Side-chain changes in a minibinder against a Bacillota DUF2493 domain-containing protein

The target is a DUF2493 domain-containing protein from Bacillota, or one domain of it, with the sequence MQVVIVGSRDSRELTVDDLIQMIPLNCTRLISGGAEGVDQLARQAAETLGIPLTEYLPDYETYGRRAPLVRNSQIIAEADLVLAFWDMSSHGTAHTITECIRRRIPVKVIDLKQLHS

The starting minibinder has the sequence MSKEELEIYLSDNNFFFFNPDEISEELIKIMSEDGDWDPDGDFDPDKTPEALKKLMKKYKKFIKKLIKELE

Structure prediction before any mutation:
Amino acid sequence: MQVVIVGSRDSRELTVDDLIQMIPLNCTRLISGGAEGVDQLARQAAETLGIPLTEYLPDYETYGRRAPLVRNSQIIAEADLVLAFWDMSSHGTAHTITECIRRRIPVKVIDLKQLHS
Amino acid sequence: MSKEELEIYLSDNNFFFFNPDEISEELIKIMSEDGDWDPDGDFDPDKTPEALKKLMKKYKKFIKKLIKELE
């Protein structure tokens, strides 16, 4: 099972252990955008679990300011499940969630503002 | 889908958009009704977070309705 991790630059109180607990046991590969915040935690989770991580970096040369949005659409294309850690305001993460719904890709949204509440 | 599985989707800290074809089509239809969200339209970066929040509220109401129909 390939699992995509997306989320806001501000990971708030999310820990690597929290993230690992949400990853299905049959996960064989993590996929992320390679950014700061939640994406950094995804790298740490992959290292801890001993599974491959594929990172899709923005192509600013081709897409300019739209590169993060284009990158987010690319990473969900191969997902069996998307875990979206959203601060309820990030436009990039909200767009990614919306694209999952439109493409009928399973997505689990975690509200970072209410984590550990 | 069971009542217990549907109740998982009502977690305040956790939404799961489960997309079997039948549920996905009805959910997309509900999401399009107030005109804030166009499933076939272009991305609107100024409105996307607010539109998604409205969608999540509608999704919760829909799941609650399904649970009541199983009671």
């Amino acid at each position: 099972m390939q699992v995509v991790i997306v989320g806001s630059r501000d990971s708030r109180e999310l820990t690597v252990d929290d993230l690992i607990q949400m990853i299905p046991l049959n996960c064989t590969r993590l996929i992320s955008g390679g950014a700061e915040g939640v994406d950094q935690l995804a790298r740490q989770a992959a290292e801890t679990l001993g599974i491959p991580l594929t990172e899709y970096l923005p192509d600013y040369e081709t897409y300019g300011r739209r590169a993060p949005l284009v990158r987010n659409s690319q990473i969900i294309a191969e997902a069996d499940l998307v875990l979206a850690f959203w601060d309820m305001s990030s436009h990039g993460t909200a767009h990614t969630i919306t694209e999952c719904i439109r493409r009928r890709i399973p997505v689990k949204v975690i509200d970072l503002k209410q984590l550990h509440s | 889908m069971s009542k217990e599985e549907l109740e998982i989707y009502l977690s305040d800290n956790n939404f799961f958009f489960f997309n079997p074809d039948e549920i996905s089509e009805e959910l997309i239809k509900i999401m399009s009704e107030d005109g804030d969200w166009d499933p076939d339209g272009d991305f609107d970066p100024d409105k996307t977070p607010e539109a998604l929040k409205k969608l999540m509220k509608k999704y919760k109401k829909f799941i609650k309705k399904l649970i009541k129909e199983l009671e």

Nothing here is tested at the bench: all structures and effects on binding are computed.

The first variant combines Phe17Asn, Pro39Leu and Leu55Ile, and is about level in the prediction with the starting design, which remains the baseline. In the binder's strand, Phe17 lies against the target's Ile101, Val107 and Val109 and forms a backbone hydrogen bond with Val107. Asn17 gives these up and rests on target Lys108. Leu39 keeps its loop's backbone bond to target Arg102, while Ile55, in the third helix, loses a marginal contact with Ile101. New packing of binder Phe15 on target Ile110 and binder Pro49 on target Ser89 may offset the losses.

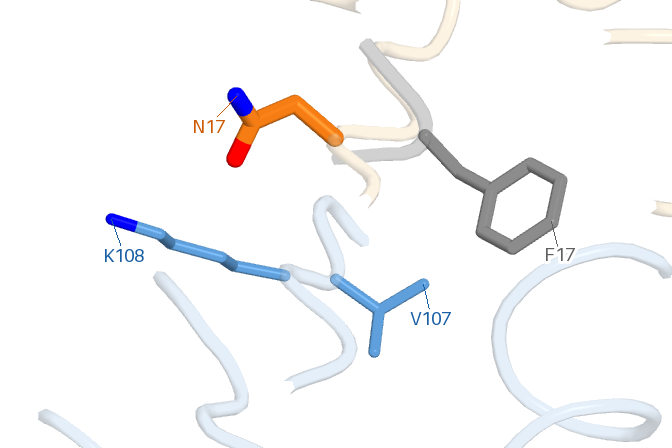
Phe17Asn near target Val107 and Lys108, with the old binder laid onto the new pose, the old side chain gray, the new one orange and target residues blue. Here and below, any dashes link polar atoms that lie close in one sampled model; the text goes by what most predictions agree on, which may be fewer bonds.

Pro39Ala alone leaves predicted affinity essentially unchanged. Alanine no longer makes the backbone hydrogen bond to target Arg102, and binder Pro49 again picks up target Ser89. The bond from this loop position appears dispensable.

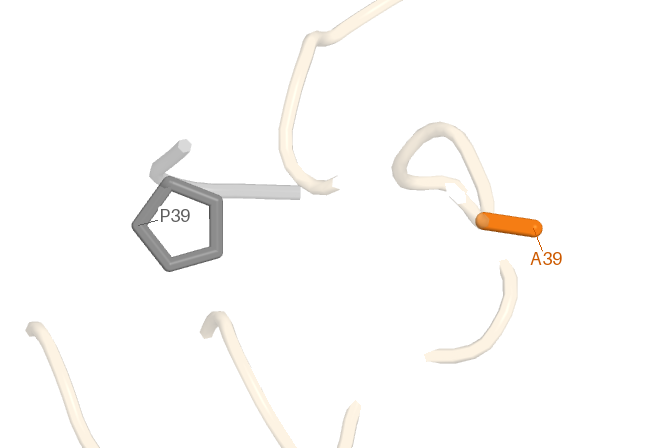
Pro39Ala, with the old binder laid onto the new pose and no target residue close enough to draw.

With Phe17Leu, Phe43Trp and Lys53Phe, the binder underperforms in silico. The complex cannot be modelled reliably, so only the old contacts are known. Besides the hydrophobic contacts of Phe17, the mutations affect loop residue Phe43, which rests on target Leu69 and His95, and third-helix Lys53, which lies along target Trp86 and Met88 and hydrogen-bonds to the Met88 backbone. Phenylalanine cannot donate that bond, but any of the three changes could be responsible.

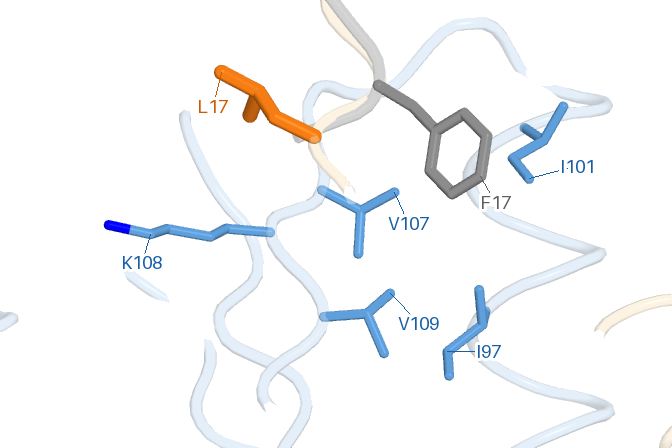
Phe17Leu beside target Ile97, Ile101, Val107, Lys108 and Val109.

The pair Asp12Pro and Phe17Gly comes out far behind in the prediction, with no dependable binding geometry. Asp12, in the binder's first helix, has no lasting contact with the target, but proline lacks an amide hydrogen and could distort the backbone leading into the strand. Glycine removes the side chain facing target Ile101, Val107 and Val109 and is a poor strand former. Either could unsettle the pairing of binder and target strands.

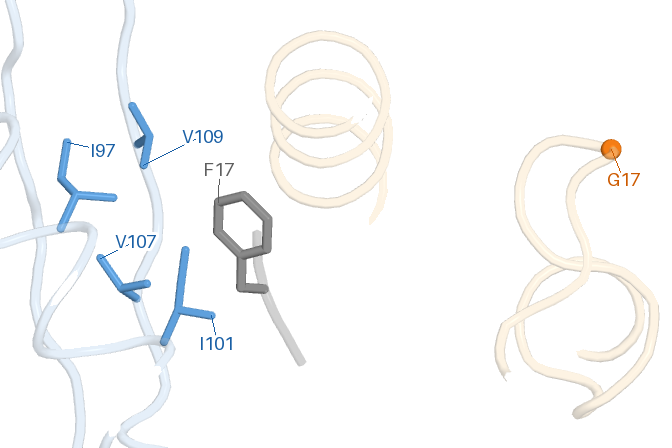
Phe17Gly near target Ile97, Ile101, Val107 and Val109, with the variant laid onto the earlier design's pose.

The calculation is indifferent to Phe16Tyr. In the binder's strand, Phe16 sits against target Lys108, whereas the tyrosine only grazes Lys108 and Val107. The added hydroxyl finds no hydrogen-bonding partner on the target, and the looser contact carries no evident cost.

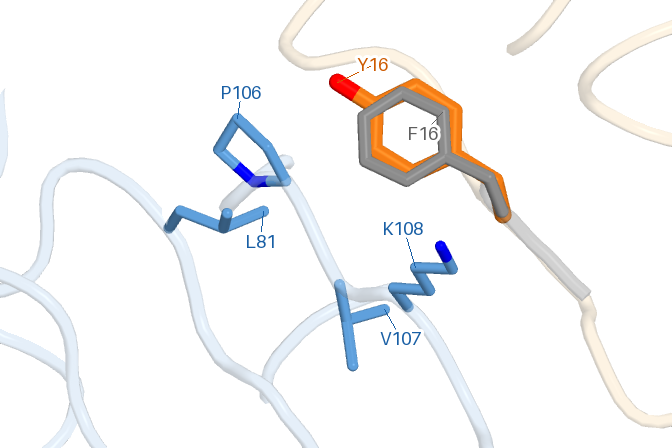
Phe16Tyr beside target Leu81, Pro106, Val107 and Lys108.

A variant carrying Asp12Phe, Pro39Arg and Pro49Asp is strongly disfavored by the calculation, and its placement on the target is uncertain. Pro49, in the binder's third helix, normally nestles against target Trp86, His91 and Ala94. Aspartate would bring a charge to this largely nonpolar patch, where it would have to shed water. That is a plausible cause, although Arg39 could also be repelled by target Arg102, and the effect of Phe12 is unknown.

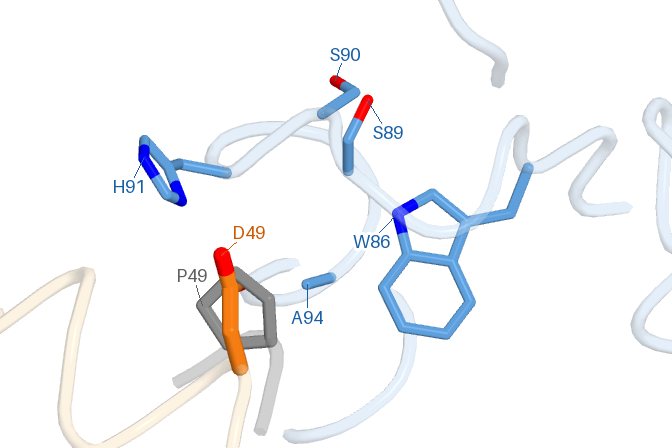
Pro49Asp among target Trp86, Ser89, Ser90, His91 and Ala94.

Predicted affinity falls sharply with Leu55Val and Met56Lys, both in the third helix, and no trustworthy complex emerges. Leu55 only brushes target Ile101, but Met56 lies against target Trp86 and Met88. Replacing its nonpolar tip with a charged amine may spoil that fit. Valine, which is less suited to a helix than leucine, may also contribute.

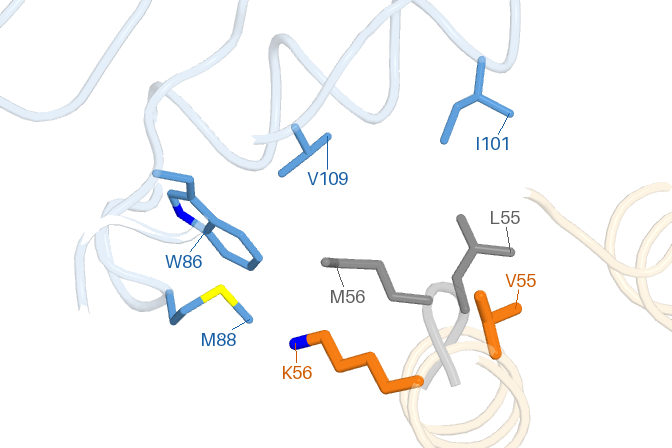
Met56Lys and Leu55Val near target Trp86, Met88, Ile101 and Val109, with the variant laid onto the earlier design's pose.

Asp12Leu, Phe15Met and Leu52Thr together are inferior by the score. The new contacts cannot be read because the pose is unreliable. In the baseline, Phe15 bonds to target Val109 through its backbone, which methionine could also do, while third-helix Leu52 fits against target Trp86, Ala94 and Ile97. A shorter, more polar threonine would probably fill that space poorly, though the variant does not separate its effect from the others.

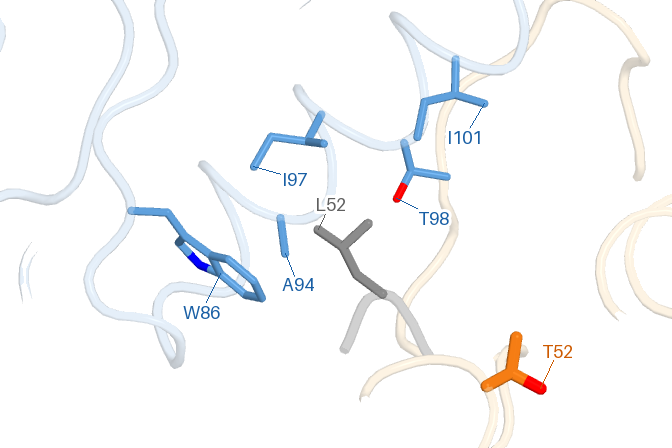
Leu52Thr near target Trp86, Ala94, Ile97, Thr98 and Ile101, with the variant laid onto the earlier design's pose.

Pro49Val roughly ties with the baseline in silico. Valine keeps the contacts with target Trp86 and His91 and exchanges Ala94 for Ser89. Elsewhere, binder Phe15 gains target Ile110, binder Phe16 gains Ile101 and Val109, and Pro39 loses its bond to Arg102. Position 49 thus seems to accept a small nonpolar residue other than proline.

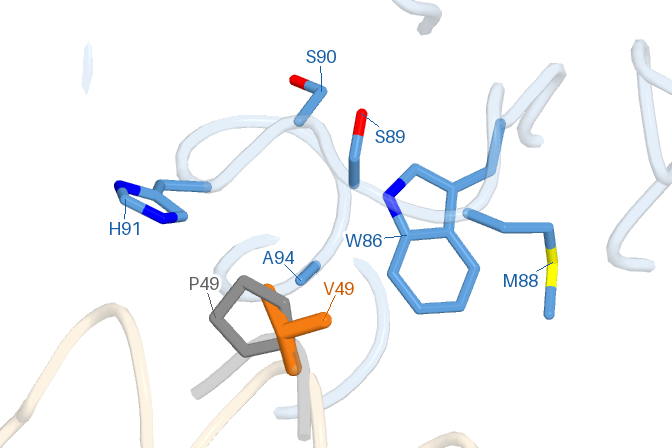
Pro49Val among target Trp86, Met88, Ser89, His91 and Ala94.

Phe17Leu paired with Met31Gln comes out behind in the prediction, without a well-defined pose. Met31, in the binder's second helix, lightly touches target Ile101, which Phe17 also covers. A smaller residue at 17 and a polar one at 31 may together leave this hydrophobic spot poorly matched. Since the Asn17 variant held level, loss of the ring alone is not a sufficient explanation.

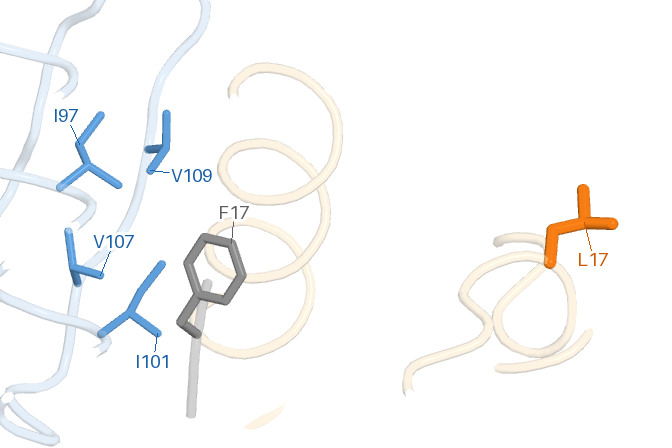
Phe17Leu near target Ile97, Ile101, Val107 and Val109, with the variant laid onto the earlier design's pose.

Asp12Gln with Pro39Ser makes no appreciable difference to the score. Position 12 stays clear of the target, Ser39 drops the backbone bond to target Arg102, and binder Leu27 comes to rest on target Ile101. Neither Asp12 nor Pro39 appears to be required in itself.

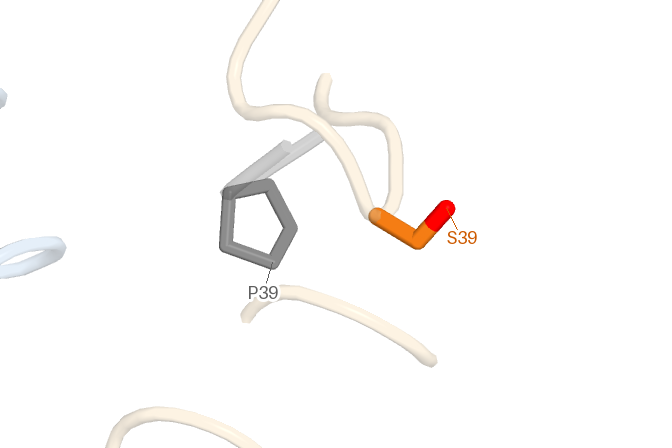
Pro39Ser, with the old binder laid onto the new pose and no target residue close enough to draw.

After the charge reversal Glu25Arg, predicted affinity holds about steady. Glu25, in the second helix, forms a salt bridge with target Arg104, and the arginine makes no stable contact. Binder Phe43 also loses target His95, while Phe15 gains Ile110. The bridge seems to contribute little, as is common for ion pairs exposed to water.

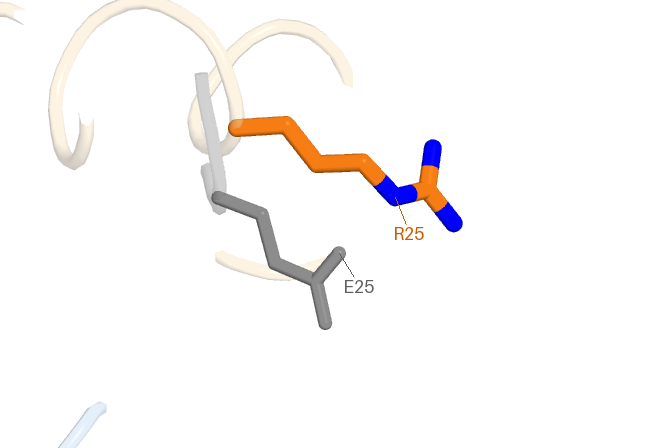
Glu25Arg, with the old binder laid onto the new pose and no target residue close enough to draw.

Ile28His and Lys53Arg are together neither favored nor disfavored by the calculation. In the second helix, Ile28 skims target Ile101 and Arg104, while histidine settles against Arg104, and the salt bridge from binder Glu25 disappears. Arg53 reproduces the lysine's packing on target Trp86 and Met88 and its bond to the Met88 backbone. Both residues offer a long aliphatic stem ending in a hydrogen-bond donor, which probably explains their equivalence.

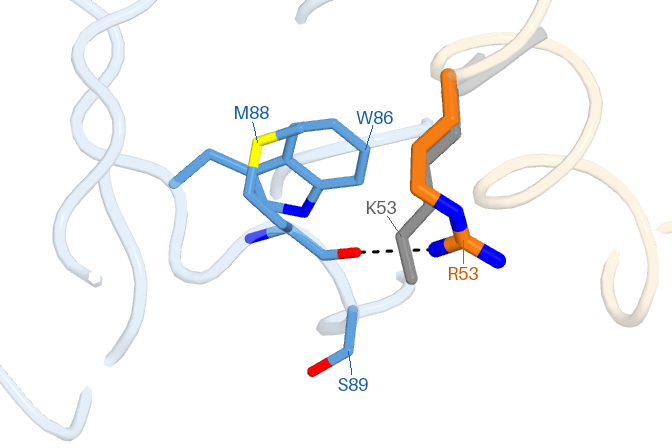
Lys53Arg beside target Trp86, Met88 and Ser89.

Ser11Glu with Trp37Phe outperforms the baseline in silico and replaces it. Position 11, in the first helix, has no persistent target contact before or after. In the binder's loop, Trp37 lies on target Thr98, Ile101 and Arg102, and the smaller phenylalanine keeps only Thr98 and Ile101. Binder Pro39 now reaches Ile101, Pro20 makes a backbone bond to Arg104, and Phe16 meets Val109, while Thr48 and Pro49 lose target Ala94 and His91, respectively. The smaller ring may let the loop seat more closely, but the gain belongs to the pair.

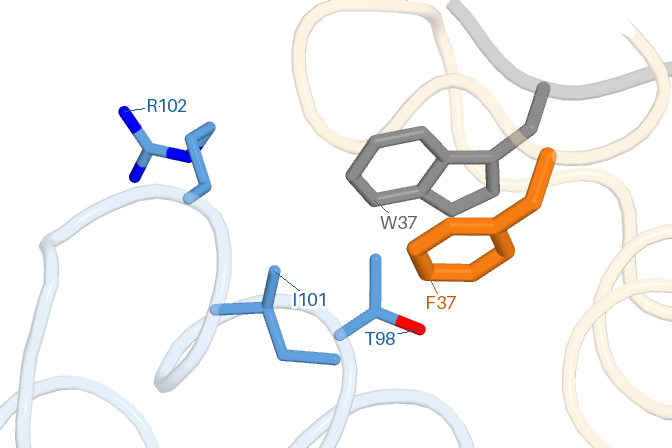
Trp37Phe beside target Thr98, Ile101 and Arg102.

Added to this design, Asn14Ile raises predicted affinity and is carried forward. In the baseline, strand residue Asn14 touches target Gln114, whereas isoleucine has no regular partner, so direct contacts do not explain the gain. The pose shifts: binder Phe15 moves onto target Ile101 and Val107, Phe16 leaves Val109 and gains Leu81, and Phe17 leaves Val107. The preference of β-branched residues for strands may underlie this rearrangement.

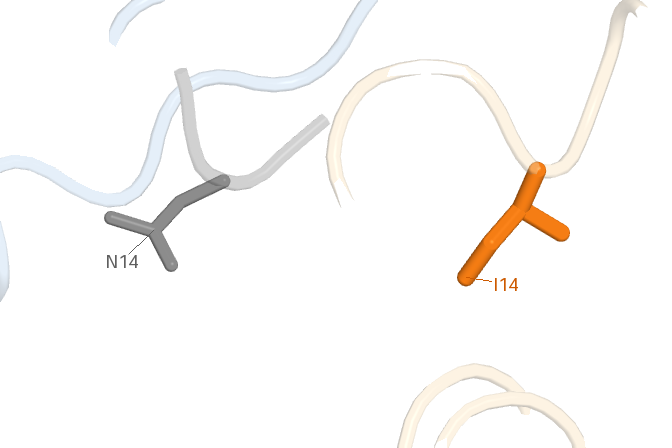
Asn14Ile, with the old binder laid onto the new pose and no target residue close enough to draw.

The combination of Asn13Gly, Phe17Leu and Thr48Ile is markedly inferior by the score. Loop residue Asn13 now rests on target Lys108, and glycine exchanges this for faint contacts with Val109, Ile110, Asp111 and Gln114. Phe17 is off the target in this baseline, and leucine merely skims Pro106 and Val107. In the third helix, Ile48 keeps the threonine's contacts with target Ala94 and His95 but loses Thr98. Binder Phe15 also leaves Ile101, and Phe16 leaves Leu81 and Pro106, suggesting a poorly seated strand that cannot be traced to one mutation.

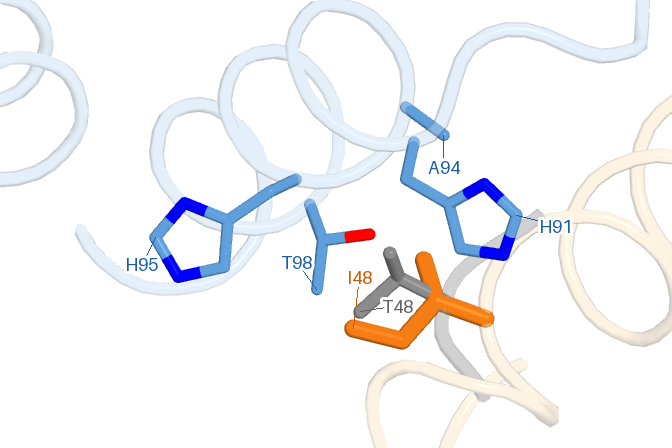
Thr48Ile beside target His91, Ala94, His95 and Thr98.

Asn13Gly with Phe18Asn and Ser32Asp comes out ahead in the prediction and becomes the baseline. Gly13 trades the contact with target Lys108 for a backbone hydrogen bond with Asp111. Just beyond the binder's strand, Phe18 has no stable target contact, but Asn18 hydrogen-bonds to the backbone of target Cys100, Ile101 and Ile105 and lies against Arg104 and Ile105. Its amide appears well suited to capping the end of the target's helix. In the second helix, Asp32 forms a salt bridge to Arg104 where serine had no partner, while the bridge from binder Asp21 is lost.

The pose shifts again, with binder Phe15 leaving Ile101 and Val107 to pair its backbone with Val109, and the backbones of Leu10 and Glu11 bonding to target Gln114. The mutations share the credit, and the presence of Gly13 in the preceding variant shows that it does not ensure a gain.

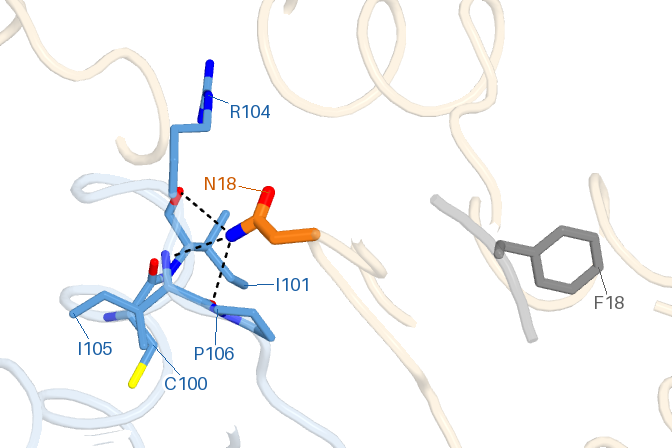
Phe18Asn beside target Cys100, Ile101, Arg104, Ile105 and Pro106, with the old binder laid onto the new pose.

This design is the best overall, far ahead of the start in the prediction and with a confidently modelled interface. It carries Ser11Glu, Asn13Gly, Asn14Ile, Phe18Asn, Ser32Asp and Trp37Phe, giving the sequence MSKEELEIYLEDGIFFFNNPDEISEELIKIMDEDGDFDPDGDFDPDKTPEALKKLMKKYKKFIKKLIKELE

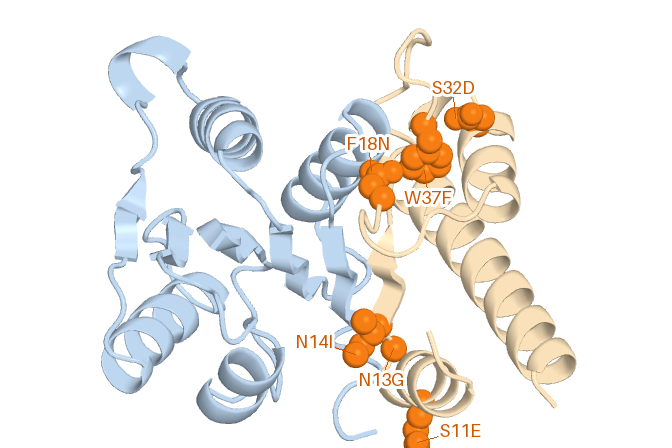
The final complex, with the target pale blue, the binder pale orange and the side chains that differ from the start as orange spheres.

The predictions favor a binder that pairs its backbone at positions 13, 15 and 17 with target Asp111, Val109 and Val107, with strand-forming isoleucine at 14 and an aromatic residue at 16. Phenylalanines at 17 and 37 cover target Ile101, and a small amide at 18 engages the backbone nearby. Around target Trp86 and Met88, the favored helix offers a small nonpolar residue at 49, hydrophobic Leu52 and Met56, and lysine or arginine at 53. An acid at 32 complements target Arg104, whereas the bridge from 25 is expendable and position 39 tolerates several side chains.

The predictions argue against charge at 49 or 56, threonine at 52, proline at 12, and glycine or leucine at 17, although each of these warnings rests on variants with more than one mutation.